Tuning a minibinder against a DUF2000 protein

The starting design is an 81-residue minibinder built from helices and a small beta sheet. Its target is a DUF2000 domain-containing protein from Bacillota, and the sequence used here may be a single domain of that protein. At the outset, the modeling finds no convincing way to seat one on the other.

Target sequence: MKCIMIVDENLPTGIIANTTAALGISLASAVNGLIGKKLLDKDGRTHQGITNIPIPILTLSKEEIKVRYDELLEKQDEDIHVIGFSEIAQKSLNYDDYGVKLLGVSKSEINYLGLCLYGPKKKINKLTGNLKMLR

Starting binder: SEREELERELEELVKKLEEKLRREGVKDPELKAEIREPVYYKGKIYVPAVIKDKNNEVLELFLAETEKELIEKIRKFIREN

Modelled complex:
């Protein structure tokens, strides 16, 4: 199994960071077992469990992210978890505001700041193997 | 009427946003305002109004339970931007 995120590298750094943080929270809820056990250091201090898998951050343009997200949702491959973080979500005041705003637009009108893909390594590599790393 | 007043406020907003886009170097900013069908969310009805560009990208979205409230949200946006 492999996880990757795709972001628009032209976004402000704080927006990219927030986008990947939000996607990570959603992923941890959608997929069990991604968080490791608490660990002890040499002094006996407890460190909270964190992700136990790598999460490479790759880039696409805003336009390519939308095309990719829409295609993945249409394909409905049951082996691949697809999570998107939209401009509407980023601009919303709270989750109720987000919910109402989504009902006011069609899928053709929604753009995404980032995506998270989780699934079999071969499938994820085929979908993302040619994409550049976020620098 | 409230609908006519809403349409006037949206037209004013379109003009203001087009002027902003021209200052930013956009050629032929062809913005369109739409008052859309009501939507239901958690037992309430909302009236959406959107501003779109020629690429079908939504630039602004306003929602309110009444046209009067929608007018006030649009006016506030115009005053603050």
């Amino acid at each position: 199994m492999k996880c990757i995120m795709i972001v628009d590298e032209n976004l402000p750094t704080g927006i990219i960071a927030n986008t990947t943080a939000a996607l990570g929270i959603s992923l941890a809820s959608a997929v069990n077992g991604l968080i490791g056990k608490k660990l002890l250091d040499k002094d006996g201090r407890t460190h909270q469990g964190i992700t136990n898998i790598p999460i490479p951050i790759l880039t696409l343009s805003k336009e390519e992210i939308k095309v990719r997200y829409d295609e993945l949702l249409e394909k409905q491959d049951e082996d691949i978890h697809v999570i998107g973080f939209s401009e509407i979500a980023q601009k919303s005041l709270n989750y109720d505001d987000y919910g109402v705003k989504l009902l006011g637009v069609s899928k053709s009108e929604i753009n995404y700041l980032g995506l998270c893909l989780y699934g079999p390594k071969k499938k994820i590599n085929k979908l993302t193997g040619n994409l550049k790393m976020l620098r | 009427s409230e609908r006519e007043e809403l349409e006037r406020e949206l037209e004013e907003l379109v003009k203001k946003l087009e002027e902003k886009l021209r200052r930013e170097g956009v050629k032929d900013p062809e913005l369109k305002a739409e008052i859309r069908e009501p939507v239901y969310y958690k037992g309430k009805i909302y009236v959406p109004a959107v501003i779109k560009d020629k690429n079908n990208e939504v630039l602004e979205l306003f929602l309110a339970e009444t046209e009067k409230e929608l007018i006030e949200k649009i006016r506030k946006f115009i005053r603050e931007n």

All the structures here are models, and every verdict on binding is computed from a modeled interface, not measured. Each step mutates the parent, meaning the best design so far, and is compared with it.

1. What does R36I do in one of the binder's loops? Prediction: it ranks worse than the parent. The mutation trades a long, positively charged arginine for a branched hydrocarbon that cannot form side-chain hydrogen bonds. Neither version settles reliably on the target, so no particular contact can be blamed. Arg36 stays.

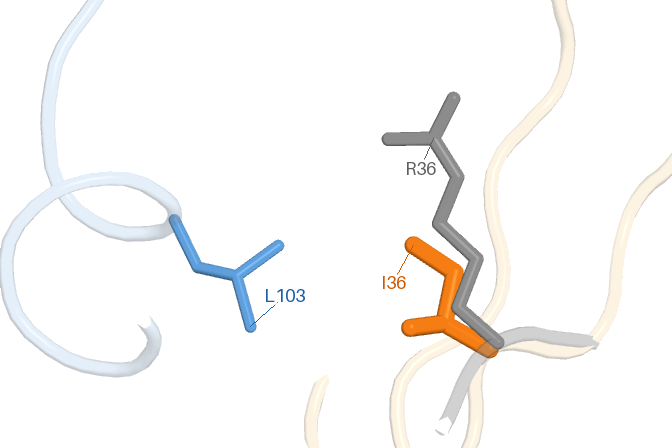
R36I near the target's Leu103, with the old binder laid onto the new pose; in the close-ups, the old side chain is gray, the new one orange and target residues blue. Dashes in these pictures mark polar contacts in a single prediction; the text follows the consensus of the predictions, so the two can differ.

2. How does Y46N fare on the binder's third strand? Prediction: the variant scores below the parent. Asparagine keeps some hydrogen-bonding ability but gives up the broad aromatic face of Tyr46. The binder's placement is uncertain before and after, which leaves the cause open.

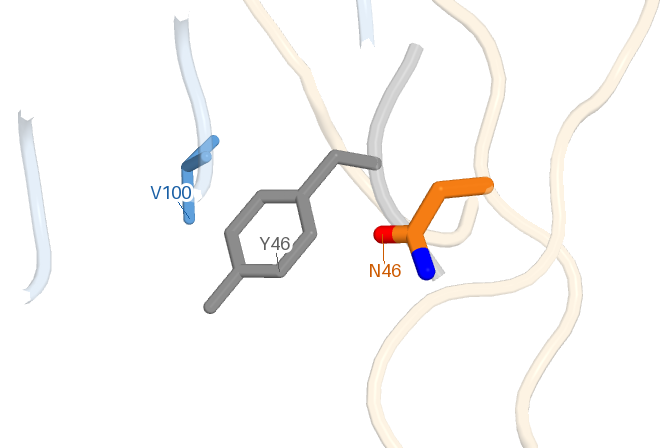
Y46N, shown with the target's Val100.

3. What about Y46W at the same position? Prediction: binding is expected to be weaker. Tryptophan offers a larger ring system, yet the binder still has no dependable position on the target. Tyrosine outranks both a smaller and a larger replacement, hinting that its size or shape matters, and it is retained.

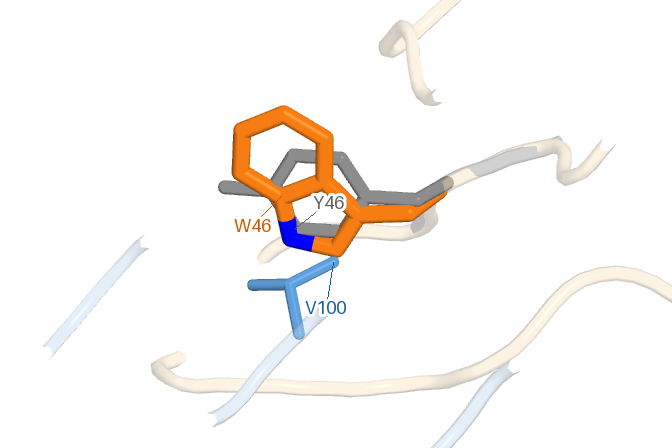
Y46W alongside Val100 of the target.

4. What happens when R36S is paired with L63E? Prediction: the pair ranks worse. The binder's loop arginine shrinks to a small polar serine, while a hydrophobic leucine on its fourth strand becomes an acid. With two changes and no trustworthy model of the complex, the loss cannot be assigned to either. Both are dropped.

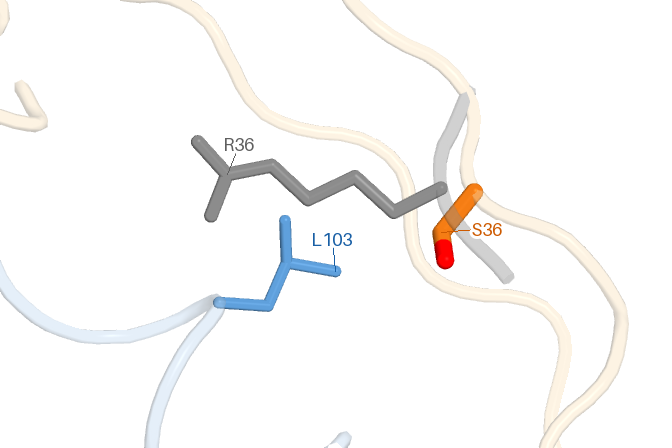
R36S and the target's Leu103, with the old binder superimposed on the new pose.

5. Where does R36K leave the design? Prediction: it scores below the parent. Lysine preserves the positive charge but lacks arginine's flat guanidinium group, which can donate hydrogen bonds in several directions. Every variant that replaces Arg36 has ranked lower, so charge alone may not be enough, though the binding geometry is too uncertain to confirm this.

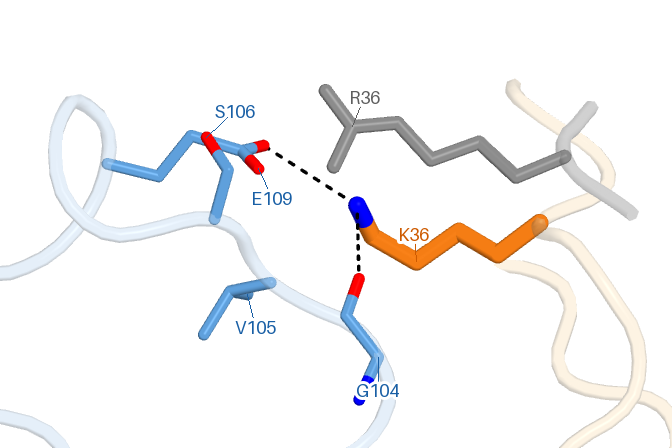
R36K with target residues Gly104, Val105, Ser106 and Glu109.

6. What is the effect of K42E together with K52E? Prediction: the double mutant is modeled to bind more weakly. Two binder lysines, one in a loop and one on the third strand, turn negative, making an already acidic protein more so. Again there is no reliable interface to explain the result, and the starting design remains the parent.

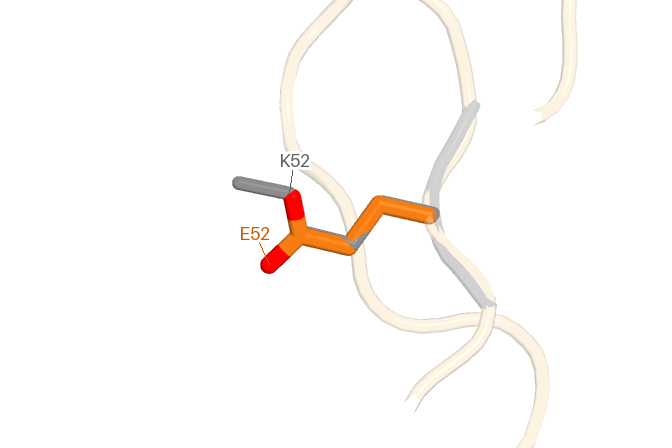
K52E, with the old binder laid onto the new pose and no target residue near enough to draw.

7. How does the design respond to E57L? Prediction: it ranks far better, and E57L is carried forward. The binder now takes up a well-defined position, with Leu57, in the loop before its fourth strand, packed against the target's Lys66, Glu109 and Asn111. Those neighbors are polar, but the carbon stretches of lysine and glutamate offer surface that a leucine can lie against. The original Glu57 would have brought a negative charge close to the target's Glu109, so the gain plausibly combines new packing with relief from repulsion.

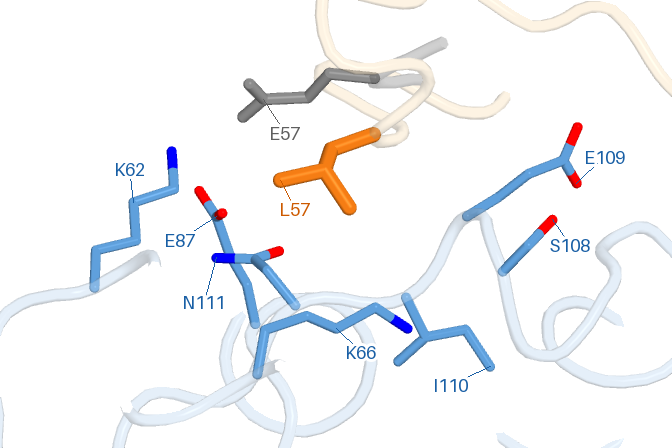
E57L among nearby target residues, including Lys66, Glu109 and Asn111.

8. What comes of K42V, in another binder loop? Prediction: the variant scores far below the parent. The binder's Lys42 rests against Asp96 on a target helix and forms a salt bridge with it. Valine is short and uncharged, and it keeps no lasting contact with the target. The size of the drop suggests that this charge pair is an important anchor, and the lysine stays.

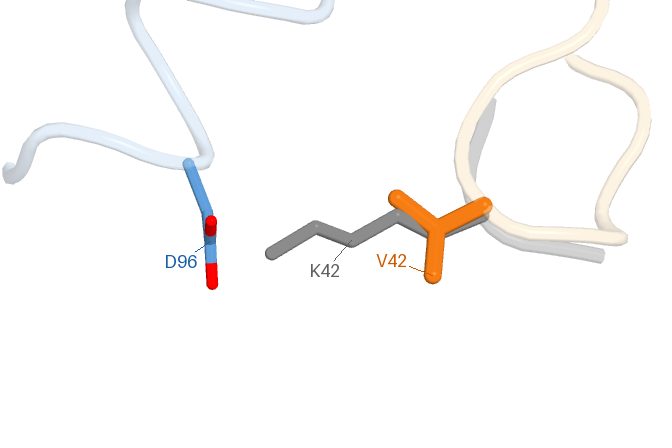
K42V, shown with the target's Asp96.

9. What does L61I do on the binder's fourth strand? Prediction: it binds more tightly in the model and becomes the new parent. Leu61 packs against the target's Lys101, and Ile61 holds that contact while also reaching the target's Gly104. Glycine has no side chain, so it leaves a shallow spot on the helix that a neighbor can fill. Isoleucine branches closer to the backbone than leucine and tends to favor strands, and either property could help the fit.

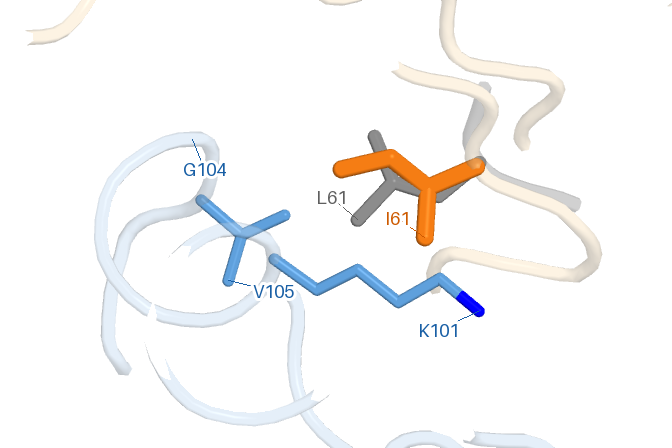
L61I beside Lys101, Gly104 and Val105 of the target.

10. How does K52Y fare on the third strand? Prediction: it ranks far worse. In the parent, the binder's Lys52 lies against the target's Glu109 and makes a salt bridge to it. With tyrosine there, the binder no longer docks in a convincing way. A stiff, neutral ring cannot supply the matching charge, which is a likely reason, although its bulk may also interfere. Lys52 is kept.

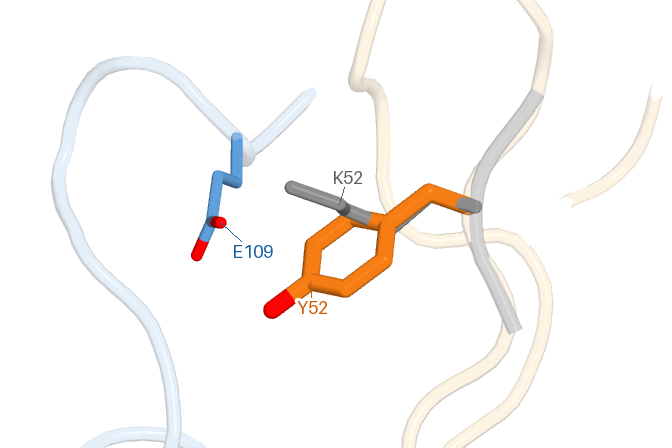
K52Y and the target's Glu109, with the variant laid onto the earlier design's pose.

11. What happens with V58E, in the loop before the fourth strand? Prediction: binding is expected to be far weaker. The binder's Val58 packs against the target's Val105 and Glu109, and its backbone hydrogen-bonds to the backbone of that glutamate. After the mutation, the placement of the whole binder becomes uncertain. A reasonable inference is that an acid is costly between a hydrophobic valine and another acid, where it would shed water and meet repulsion.

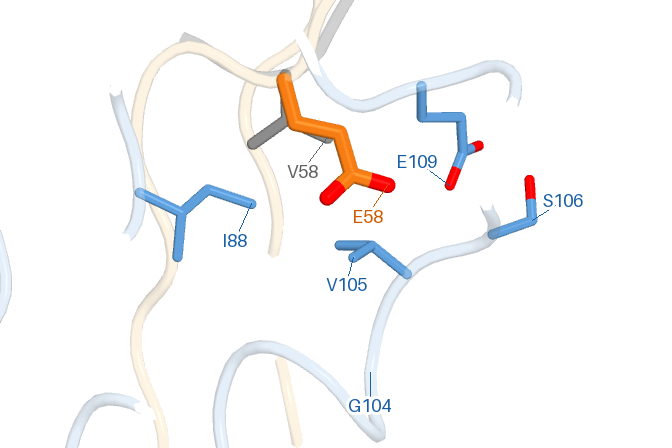
V58E with target residues including Ile88, Val105 and Glu109, the variant being superimposed on the earlier design's pose.

12. And what does V58W do there? Prediction: it ranks about level with the parent, which stays in place. Trp58 gives up valine's packing and backbone hydrogen bond and only grazes the target's Lys91 and Asn111. The binder's Leu57 also loses its contacts with the target's Lys66, Glu109 and Asn111. In exchange, the binder's Asn56 packs against the target's Ser108 and Glu109 and hydrogen-bonds to the Ser108 backbone. The loop seems able to trade one set of contacts for another, which suggests that glutamate's problem is its charge more than its size.

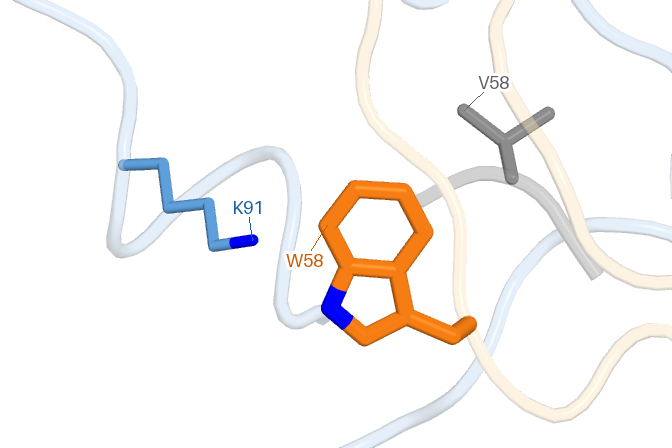
V58W near the target's Lys91, with the old binder laid onto the new pose.

13. What is the result of combining K20R and L63A? Prediction: the pair scores far above the parent, and both mutations are carried forward. Position 20, on the binder's first helix, has no persistent target contact as lysine or arginine. On the fourth strand, Leu63 packs against the target's Val100 and Lys101, whereas Ala63 just brushes Val100. Meanwhile, the binder's Ile61 gains a contact with the target's Ile88. The smaller side chain may let the strand settle more snugly, or arginine may help the binder's own fold. The contacts do not fully explain so large a gain, and neither mutation is tested alone.

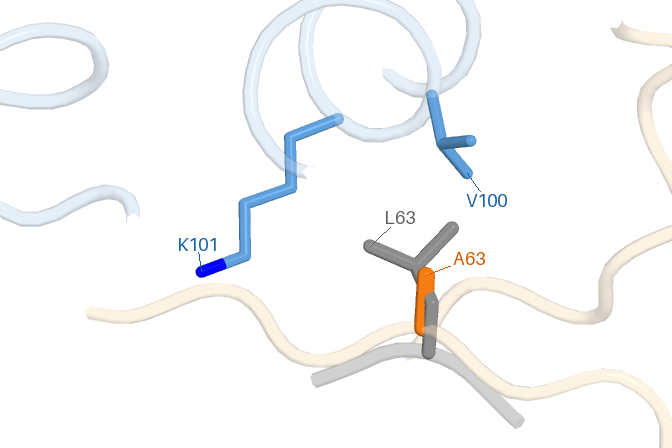
L63A with the target's Val100 and Lys101.

14. How do Y46E and E60R perform together? Prediction: they rank far worse, and neither is kept. On the fourth strand, the binder's Glu60 forms a salt bridge with the target's Lys91, and Arg60 puts a positive charge beside that lysine instead. On the third strand, Glu46 still touches the target's Val100, as Tyr46 does, but offers an acid to a hydrophobic partner. The binder also loses Leu59's backbone hydrogen bond to the target's Lys91 and Leu57's packing on the target's Asn111. Both mutations look chemically unfavorable, but their shares of the loss cannot be separated.

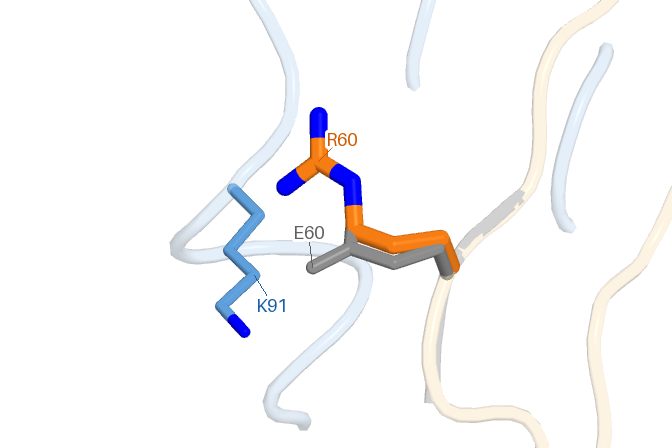
E60R next to Lys91 of the target.

15. What does Y41F do on the binder's second strand? Prediction: the ranking is essentially unchanged, so the parent keeps Tyr41. Both rings lie across the target's Asp96, Gly99, Val100 and Leu103, along one face of a helix. Phenylalanine lacks the hydroxyl that hydrogen-bonds to Asp96, while the binder's Lys42 picks up packing against that aspartate. The hydrogen bond appears dispensable, either because the ring does most of the work or because the lysine compensates.

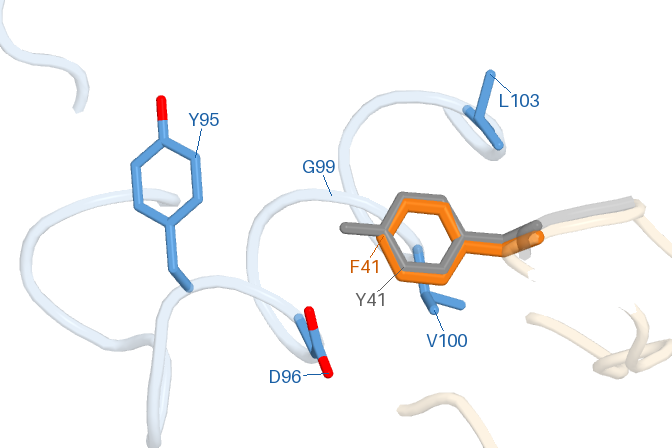
Y41F with target residues Tyr95, Asp96, Gly99, Val100 and Leu103.

16. What happens when Y41F is joined by L59I? Prediction: this variant scores about the same as the parent and is not adopted. The binder's Phe41 again keeps the ring contacts and loses the hydrogen bond, and Lys42 again gains packing on the target's Asp96. On the fourth strand, Ile59 makes the same backbone hydrogen bond to the target's Lys91 as Leu59. Since Y41F alone is neutral, L59I seems to matter little, as would fit a contact made through the main chain.

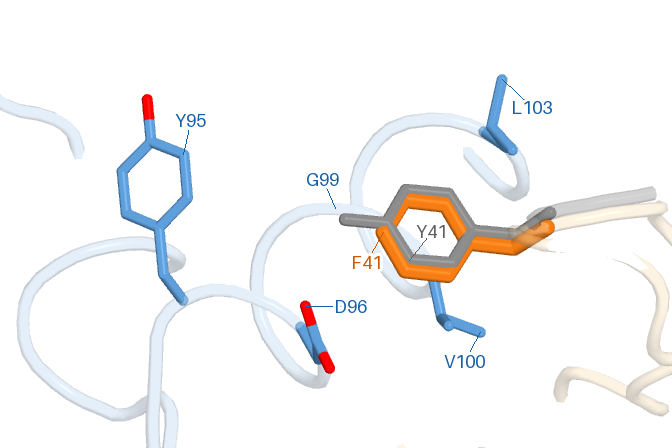
Y41F in the double mutant, with the target's Tyr95, Asp96, Gly99, Val100 and Leu103.

The best design overall comes from step 13 and carries K20R, E57L, L61I and L63A. It ranks far better than the starting design, and its interface is predicted with confidence.

Final binder: SEREELERELEELVKKLEERLRREGVKDPELKAEIREPVYYKGKIYVPAVIKDKNNLVLEIFAAETEKELIEKIRKFIREN

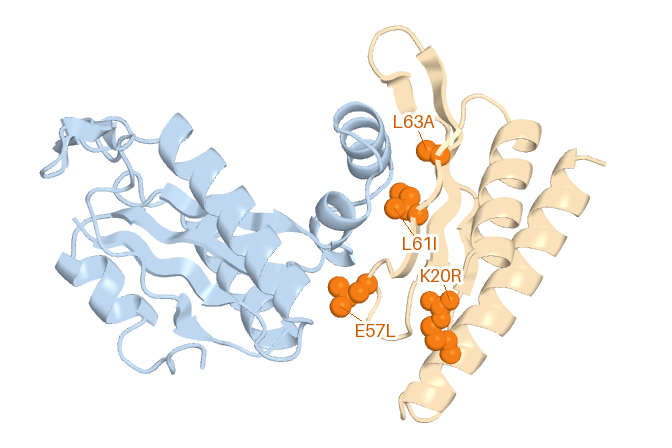
The final complex, with the target in pale blue, the binder in pale orange and the side chains that differ from the start as orange spheres.

So what does this target want from a binder? The predictions favor a sheet with hydrophobic side chains laid against the target's helices. The binder's Tyr41 covers the target's Asp96, Gly99, Val100 and Leu103, and phenylalanine serves about as well. Beside it, binder residues Val39, Tyr46 and Pro48 meet the target's Leu103, Val100 and Gly104, respectively. Isoleucine is preferred to leucine at binder position 61, where it ends up against the target's Ile88 and Lys101. Alanine at 63 is favored in company with Arg20, with the credit unresolved.

Around that patch, the models favor complementary charges. The binder's Lys42 pairs with the target's Asp96, and its Glu60 with the target's Lys91. Its Lys52 and Arg36 both pair with the target's Glu109, and Arg36 also hydrogen-bonds to the backbone of the target's Gly104. Nearby, binder position 57 does far better as leucine than as glutamate, while Val58 and Leu59 add backbone hydrogen bonds to the target's Glu109 and Lys91.

The predictions argue against acids at binder positions 57 and 58, and against giving up the lysines at 42 and 52. More tentatively, they discourage replacing Arg36 or Tyr46, or placing a positive charge opposite the target's Lys91.